# Fitting a nanobody to a charged face of a bacterial zinc-finger protein

The site posed a problem of mixed chemistry: acidic side chains lay among arginines, a lysine and small hydrophobic patches. A binder had to cover the nonpolar surface without burying charges that lacked partners. The target was a bacterial transcription factor zinc-finger domain-containing protein, possibly one domain of it, and the binder a 113-residue nanobody. All structures and binding changes here were computed, not measured.

Target sequence: MPKDIAREREDEWFVRHERELLEKIRRERQKRLQEQLQRETQEELERLRQLHWMKCPKCGHDMEAVTLEGIEVDRCTSCEGIYFDRGELETLLLQKQKRRGFFRRLMGLES

Starting nanobody: QVQLQESGGGLVQPGGSLRLSCAASGTTLKNNNLGWYRQAPGKERELVASIFRRGSTVYAESVEGRFTISRDNVKNTLYLQMNSLKPEDTAMYYCRDWYTDSWGQGTQVTVSS

Backbone model:
Amino acid sequence: MPKDIAREREDEWFVRHERELLEKIRRERQKRLQEQLQRETQEELERLRQLHWMKCPKCGHDMEAVTLEGIEVDRCTSCEGIYFDRGELETLLLQKQKRRGFFRRLMGLES
Amino acid sequence: QVQLQESGGGLVQPGGSLRLSCAASGTTLKNNNLGWYRQAPGKERELVASIFRRGSTVYAESVEGRFTISRDNVKNTLYLQMNSLKPEDTAMYYCRDWYTDSWGQGTQVTVSS
């Protein structure tokens, strides 16, 4: 019965091969969707940055650069709120430590 | 993907100089606040220099007058020029982009007496 055996092997190969192809297609589609989602997220974050650049987070009016203890920070031109970008507050604290250290050395309290 | 890659560390004698570099990819440093930190063995990581997006700079007291932070917007690279090095400057040095909250891997600076 060569015909029945040949058909049975052909059917098994086709089913296994078809499943492998479908799984490969599914994996590729999943990968492409994830990459597209990440790219769209990055594009949306940049769009939001541009849209809100130098706008007050409380009232929406323009922000302006001002100097606070030698550190450039943003101040709202309307409500006068101060906005610290990341790093500015840490640097302000560094400046205060320098002045405290200088004063203490001048007064002979610490080296 | 934002990546910061430090280089320029090494072994140097007291009084010597090194220039650290931090090359950035996946972000543009031009409008970002940036900093150099260091961590000596057994100590907390500490901020040693800042450069703000508008170009102003601030330094820790321990390095002021000896270290200079700068930014090359064409090369998209942050620098730390370290002069008059002391054994106390021995540490792992890290660059940070505050806008993206990204860190470099660190570069070792060793000042041996």

Numbering is sequential along each chain, with no antibody scheme, and residues belong to the binder unless marked as the target's.

## 1. V58A+W98Y

V58A+W98Y seemed to leave predicted affinity where it was. In CDR2, Val58 had rested against target Ile71, Thr91 and Gln95, which alanine only grazed. In CDR3, Tyr98 preserved tryptophan's packing against target Arg86 and Gly87 and its backbone hydrogen bond to that arginine. The starting design remained the running best.

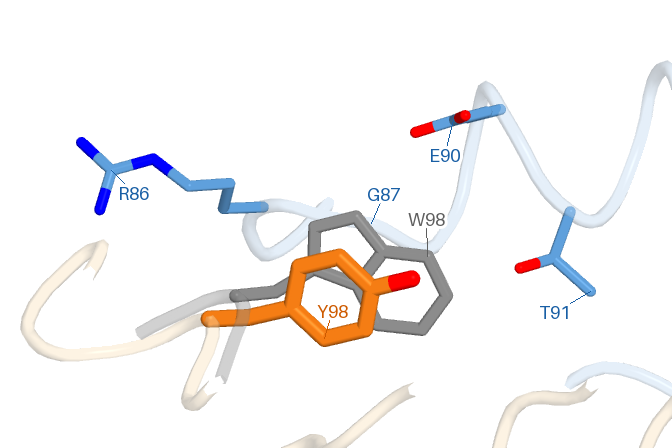
W98Y, with the old side chain gray, the new one orange, and target Arg86, Gly87, Glu90 and Thr91 blue. Only one of the repeated predictions is pictured each time, with dashes for its possible hydrogen bonds; a bond that most other predictions lack is treated as absent in the text.

## 2. Y59F

Once Y59F was introduced, the modelled interaction persisted essentially unaltered, and the mutation was not kept. This CDR2 residue bonded to target Lys98 through its backbone, which needed no ring hydroxyl.

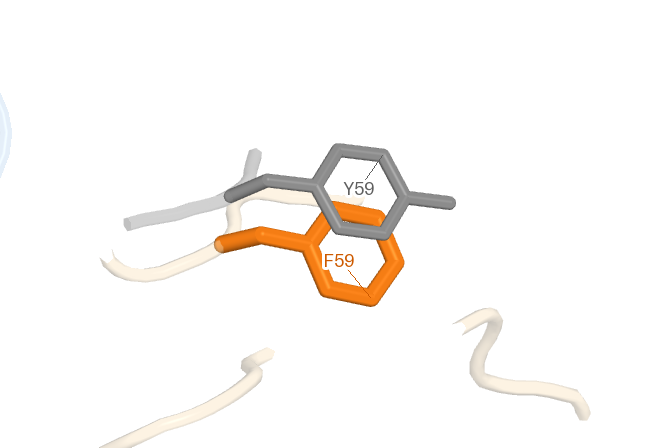
Y59F, with no target residue close enough to draw.

## 3. S56G+Y99L

The computed verdict on S56G+Y99L was detrimental. Ser56 in CDR2 had lacked a steady contact, whereas Tyr99 in CDR3 had lain against target Arg49 and made a backbone hydrogen bond to target Arg86. The mutant could not be placed reliably, and neither mutation could be singled out.

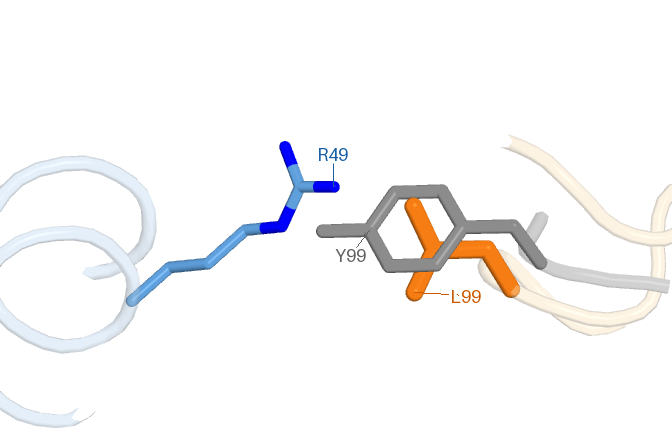
Y99L beside target Arg49.

## 4. N31Y+N33D

N31Y+N33D was predicted to bind far less tightly than the running best. In CDR1, Asn31 had only brushed target Arg49 and Trp53, while Asn33 had hydrogen-bonded to target Glu88. Aspartate might have repelled that carboxylate, but with paired mutations and no dependable structure, this remained an inference.

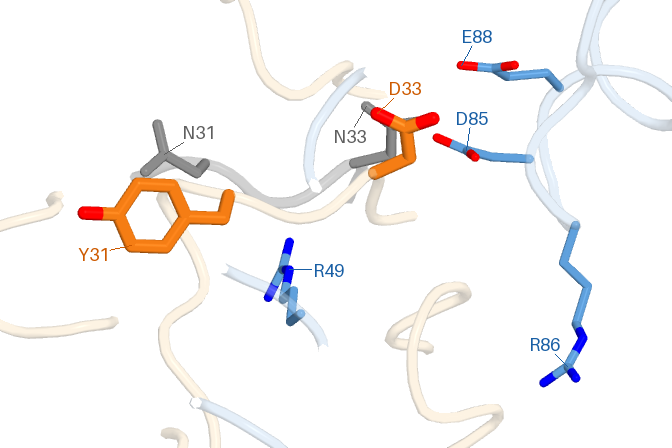
N31Y+N33D near target Arg49, Asp85, Arg86 and Glu88.

## 5. R53P

For R53P, predicted binding improved, making it the running best. Arg53 in CDR2 had packed against target Trp53 and formed salt bridges with target Asp74 and Asp85; proline merely skimmed target Glu72. Asn33 gained a hydrogen bond to the backbone of target Arg86, but Asn32 lost its bond to target Arg49, and Arg54 left target Ala65 and Asp74. The contacts did not readily explain the improvement.

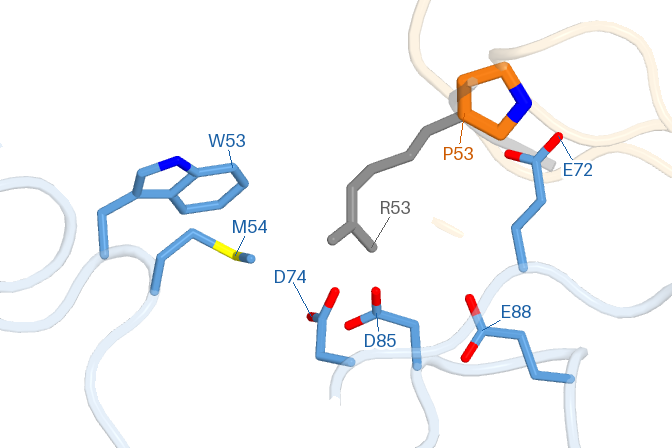
R53P among target Trp53, Glu72, Asp74 and Asp85.

## 6. R54F

With R54F in place, the binder was predicted to bind worse. In CDR2, phenylalanine kept arginine's packing and backbone bond with target Glu72 and added target Trp53, Met54 and Ala65, while CDR1 gained bonds to target Arg49. However, framework Tyr37 lost target Glu90, and Asn33 lost the backbone of target Arg86. In this background, those losses may have outweighed the new packing.

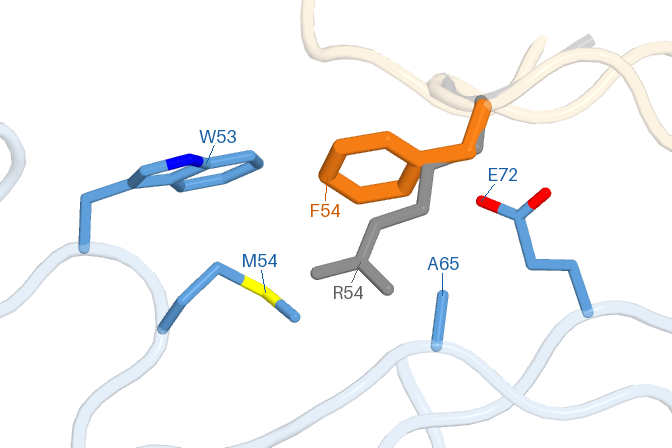
R54F near target Trp53, Met54, Ala65 and Glu72, with the old binder laid onto the new pose.

## 7. P53K+V58A

P53K+V58A appeared to leave predicted affinity higher, and both mutations were carried forward. Lys53 restored packing against target Trp53 and salt bridges to target Asp74 and Asp85, a natural fit for a long, positive side chain. Ala58 loosened contact with target Thr91 and Gln95, while framework Leu47 reached that threonine. Asn31 and Asn32 gained hydrogen bonds to target Arg49 as Tyr99 lost its own. Credit could not be divided between the mutations.

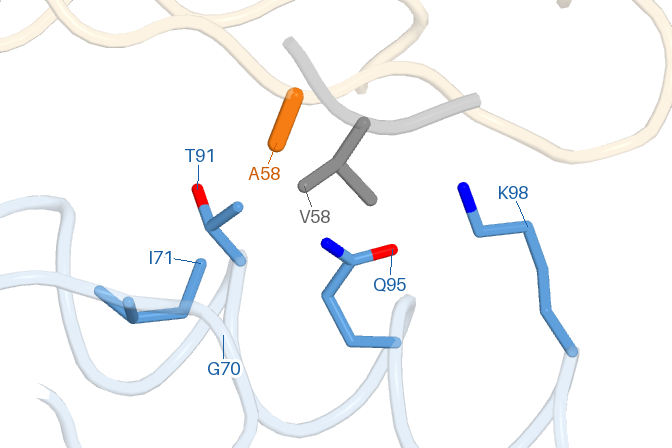
V58A near target Ile71, Thr91 and Gln95.

## 8. Y99P

Once Y99P was introduced, the modelled interaction weakened. Proline made a backbone bond to target Arg86 but gave up tyrosine's packing against target Arg49. Asn31 and Asn32 also lost their bonds there, and Lys53 left target Trp53. The ring may have held target Arg49 in position for CDR1.

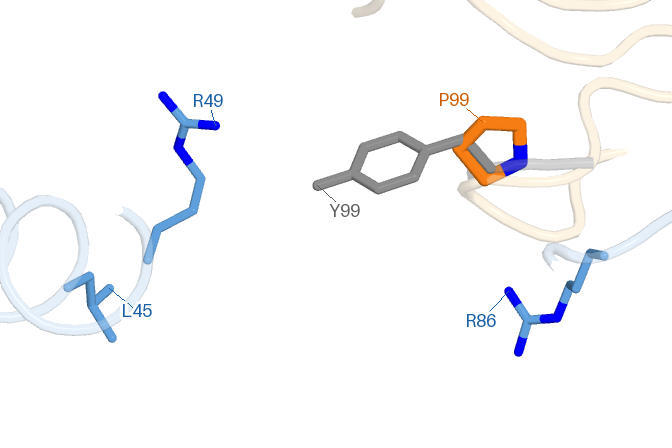
Y99P near target Leu45, Arg49 and Arg86.

## 9. Y59F

On this running best, the computed verdict on Y59F was inconsequential, so tyrosine stayed. The backbone now bonded to target Gln95 as well as Lys98, while Ser50 stopped packing against target Thr91. The hydroxyl again looked dispensable.

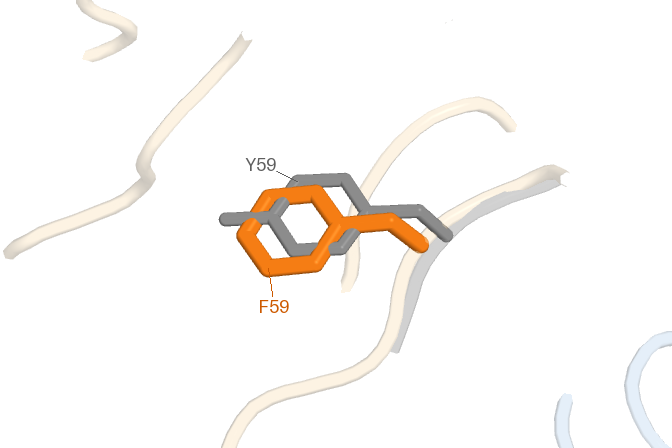
Y59F, with no target residue within drawing distance.

## 10. Y59M+D101N

Y59M+D101N was expected to bind about as tightly as the running best and was not adopted. Met59 kept the backbone bond to target Lys98 and added one to target Gln95. In CDR3, Asn101 lay against target Arg86 as aspartate had, suggesting little need for its negative charge.

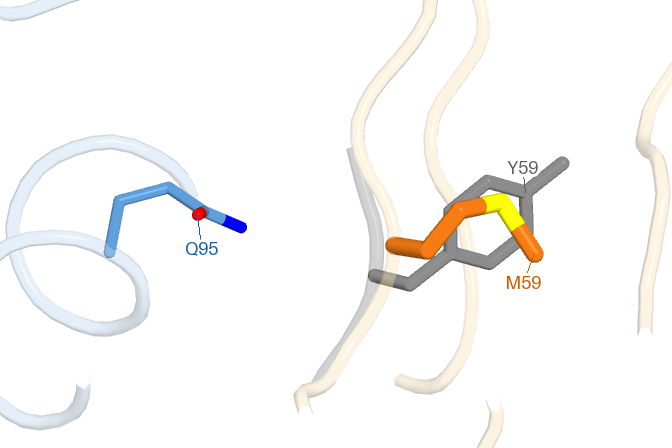
Y59M beside target Gln95.

## 11. N32Y

For N32Y, predicted binding deteriorated. Asn32 had hydrogen-bonded to target Arg49, whereas the bulkier tyrosine found no stable partner. Asn31 also lost that arginine, and Lys53 and Arg54 lost packing against target Trp53 and Met54, respectively. New bonds from Tyr99 to target Arg49 and Arg86 apparently did not compensate.

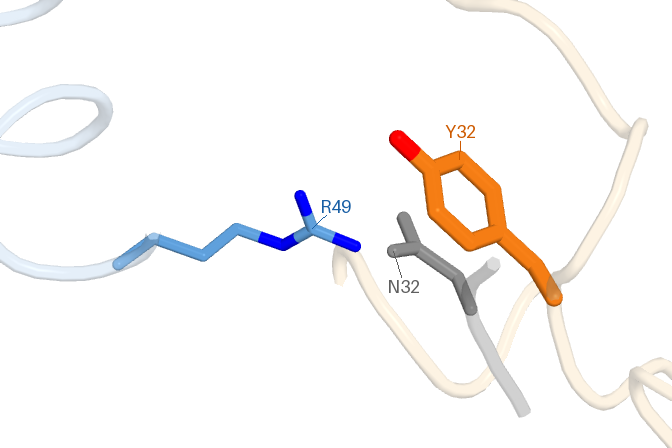
N32Y beside target Arg49.

## 12. A58V+Y99M

With A58V+Y99M in place, the binder was modelled as binding worse. Val58 regained packing against target Thr91 and Gln95, but Met99 abandoned target Arg49 and scarcely reached target Arg86. Asn31, Asn32 and Lys53 lost the same contacts as with Y99P. That pointed toward the missing ring without excluding a cost from valine.

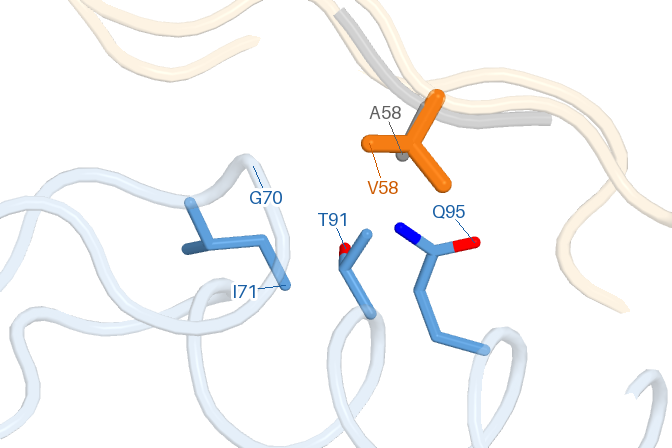
A58V near target Gly70, Ile71, Thr91 and Gln95.

## 13. F52Y

F52Y seemed to leave predicted affinity lower. The CDR2 ring stayed against target Ile71 and Glu88 but traded target Thr91 for Glu72. CDR3 gained contacts, yet Tyr37 lost target Glu90 and Asn33 lost the backbone of target Arg86. Accommodating the hydroxyl may have shifted the binder.

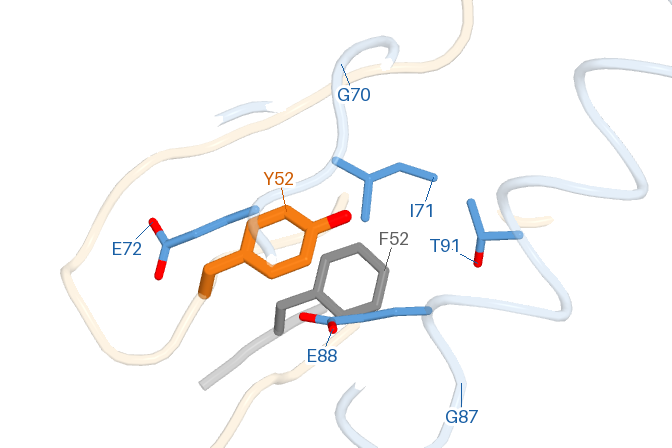
F52Y among target Ile71, Glu72, Glu88 and Thr91.

## 14. N33S+A58V

Once N33S+A58V was introduced, the computed interaction weakened. Ser33, probably too short, lost asparagine's hydrogen bonds to target Glu88 and the backbone of target Arg86. Val58 pressed more closely against target Ile71, Thr91 and Gln95, and Lys53 gained a salt bridge to target Glu88. The lost bonds offered a plausible cause, though neither mutation was isolated.

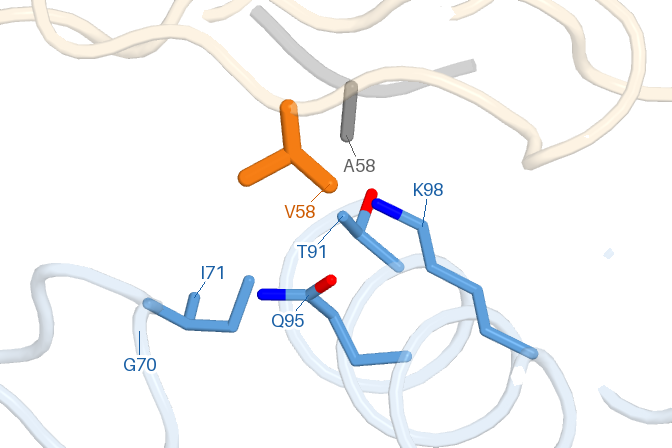
A58V near target Ile71, Thr91, Gln95 and Lys98.

## 15. G26H

The predicted effect of G26H was inconsequential, and glycine stayed. This peripheral CDR1 position had grazed target Gln42, and histidine added only a glancing contact with target Gln38.

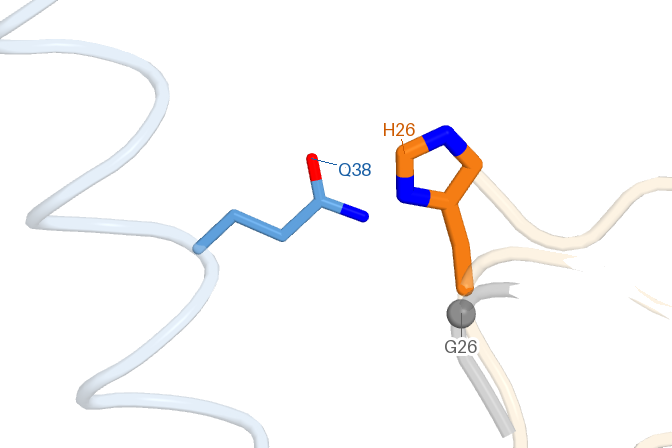
G26H beside target Gln38.

## 16. R54F

Taken alone, R54F was predicted to bind more tightly than the running best, which it replaced. Phenylalanine surrendered the salt bridge to target Asp74, kept target Met54 and Ala65, and added packing against target Trp53 and Glu72, with a backbone bond to the latter. Phe52 and Ser56 also settled against that glutamate. Unlike in mutant 6, Tyr37 and Asn33 kept their partners. The background of Lys53 and Ala58 apparently let the ring cover this largely nonpolar patch without disturbing those bonds.

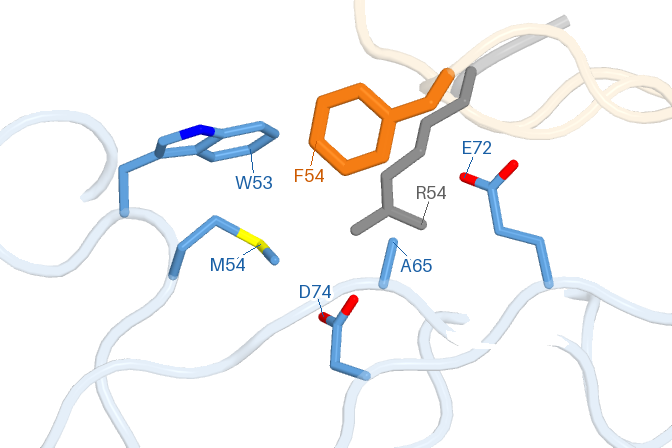
R54F among target Trp53, Met54, Ala65, Glu72 and Asp74.

## 17. W98V

For W98V, predicted binding deteriorated sharply. Valine retained the contacts with target Arg86 but no longer covered target Gly87, as both tryptophan and tyrosine had. Although Tyr99 gained a backbone bond to target Arg86, Asn33 lost its bond there and Tyr37 lost target Glu90. A broad ring probably braced this region.

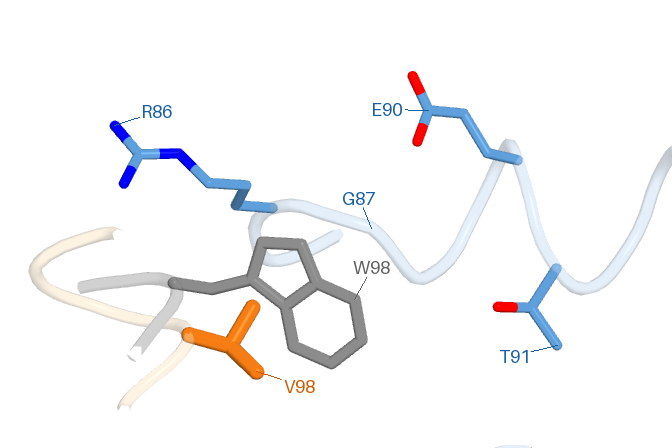
W98V near target Arg86, Gly87, Glu90 and Thr91.

## The final design and what the target favored

The overall best was mutant 16, carrying R53K+R54F+V58A relative to the start. It was predicted to bind far better than the starting nanobody, with moderate confidence in the modelled interface.

Final sequence: QVQLQESGGGLVQPGGSLRLSCAASGTTLKNNNLGWYRQAPGKERELVASIFKFGSTAYAESVEGRFTISRDNVKNTLYLQMNSLKPEDTAMYYCRDWYTDSWGQGTQVTVSS

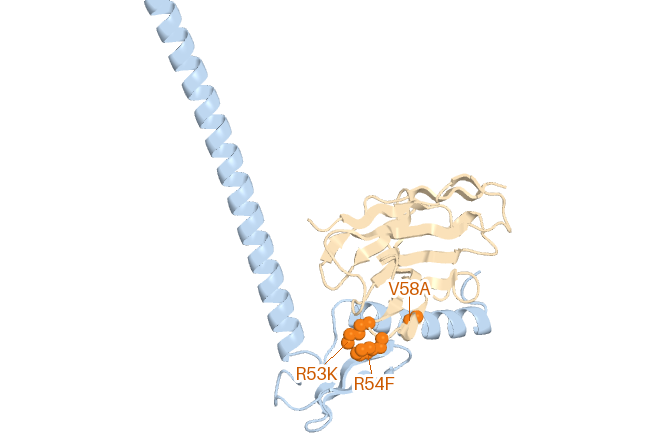
The final complex, with the target pale blue, the binder pale orange and side chains differing from the start as orange spheres.

In CDR2, the predictions favored phenylalanine at 52 against target Ile71 and Thr91, lysine at 53 facing target Asp74, Asp85 and Glu88, and phenylalanine at 54 over target Trp53, Met54 and Ala65. Phe54 helped only in the background of Lys53 and the small Ala58, whose separate contributions stayed unresolved. Charge alone did not explain position 53, since proline had outperformed arginine.

Elsewhere, they favored hydrogen-bonding asparagines at 32 and 33, an aromatic ring at 98 over target Arg86 and Gly87, and tyrosine at 99 against target Arg49. Positions 26, 59 and 101 tolerated the substitutions tried.

The predictions argued against a ring hydroxyl at 52, bulk at 32, nonaromatic residues at 98 or 99 and, less certainly, an acidic or shorter residue at 33. Contacts away from the mutation also seemed to matter: every mutant that separated Tyr37 from target Glu90 was predicted to bind worse.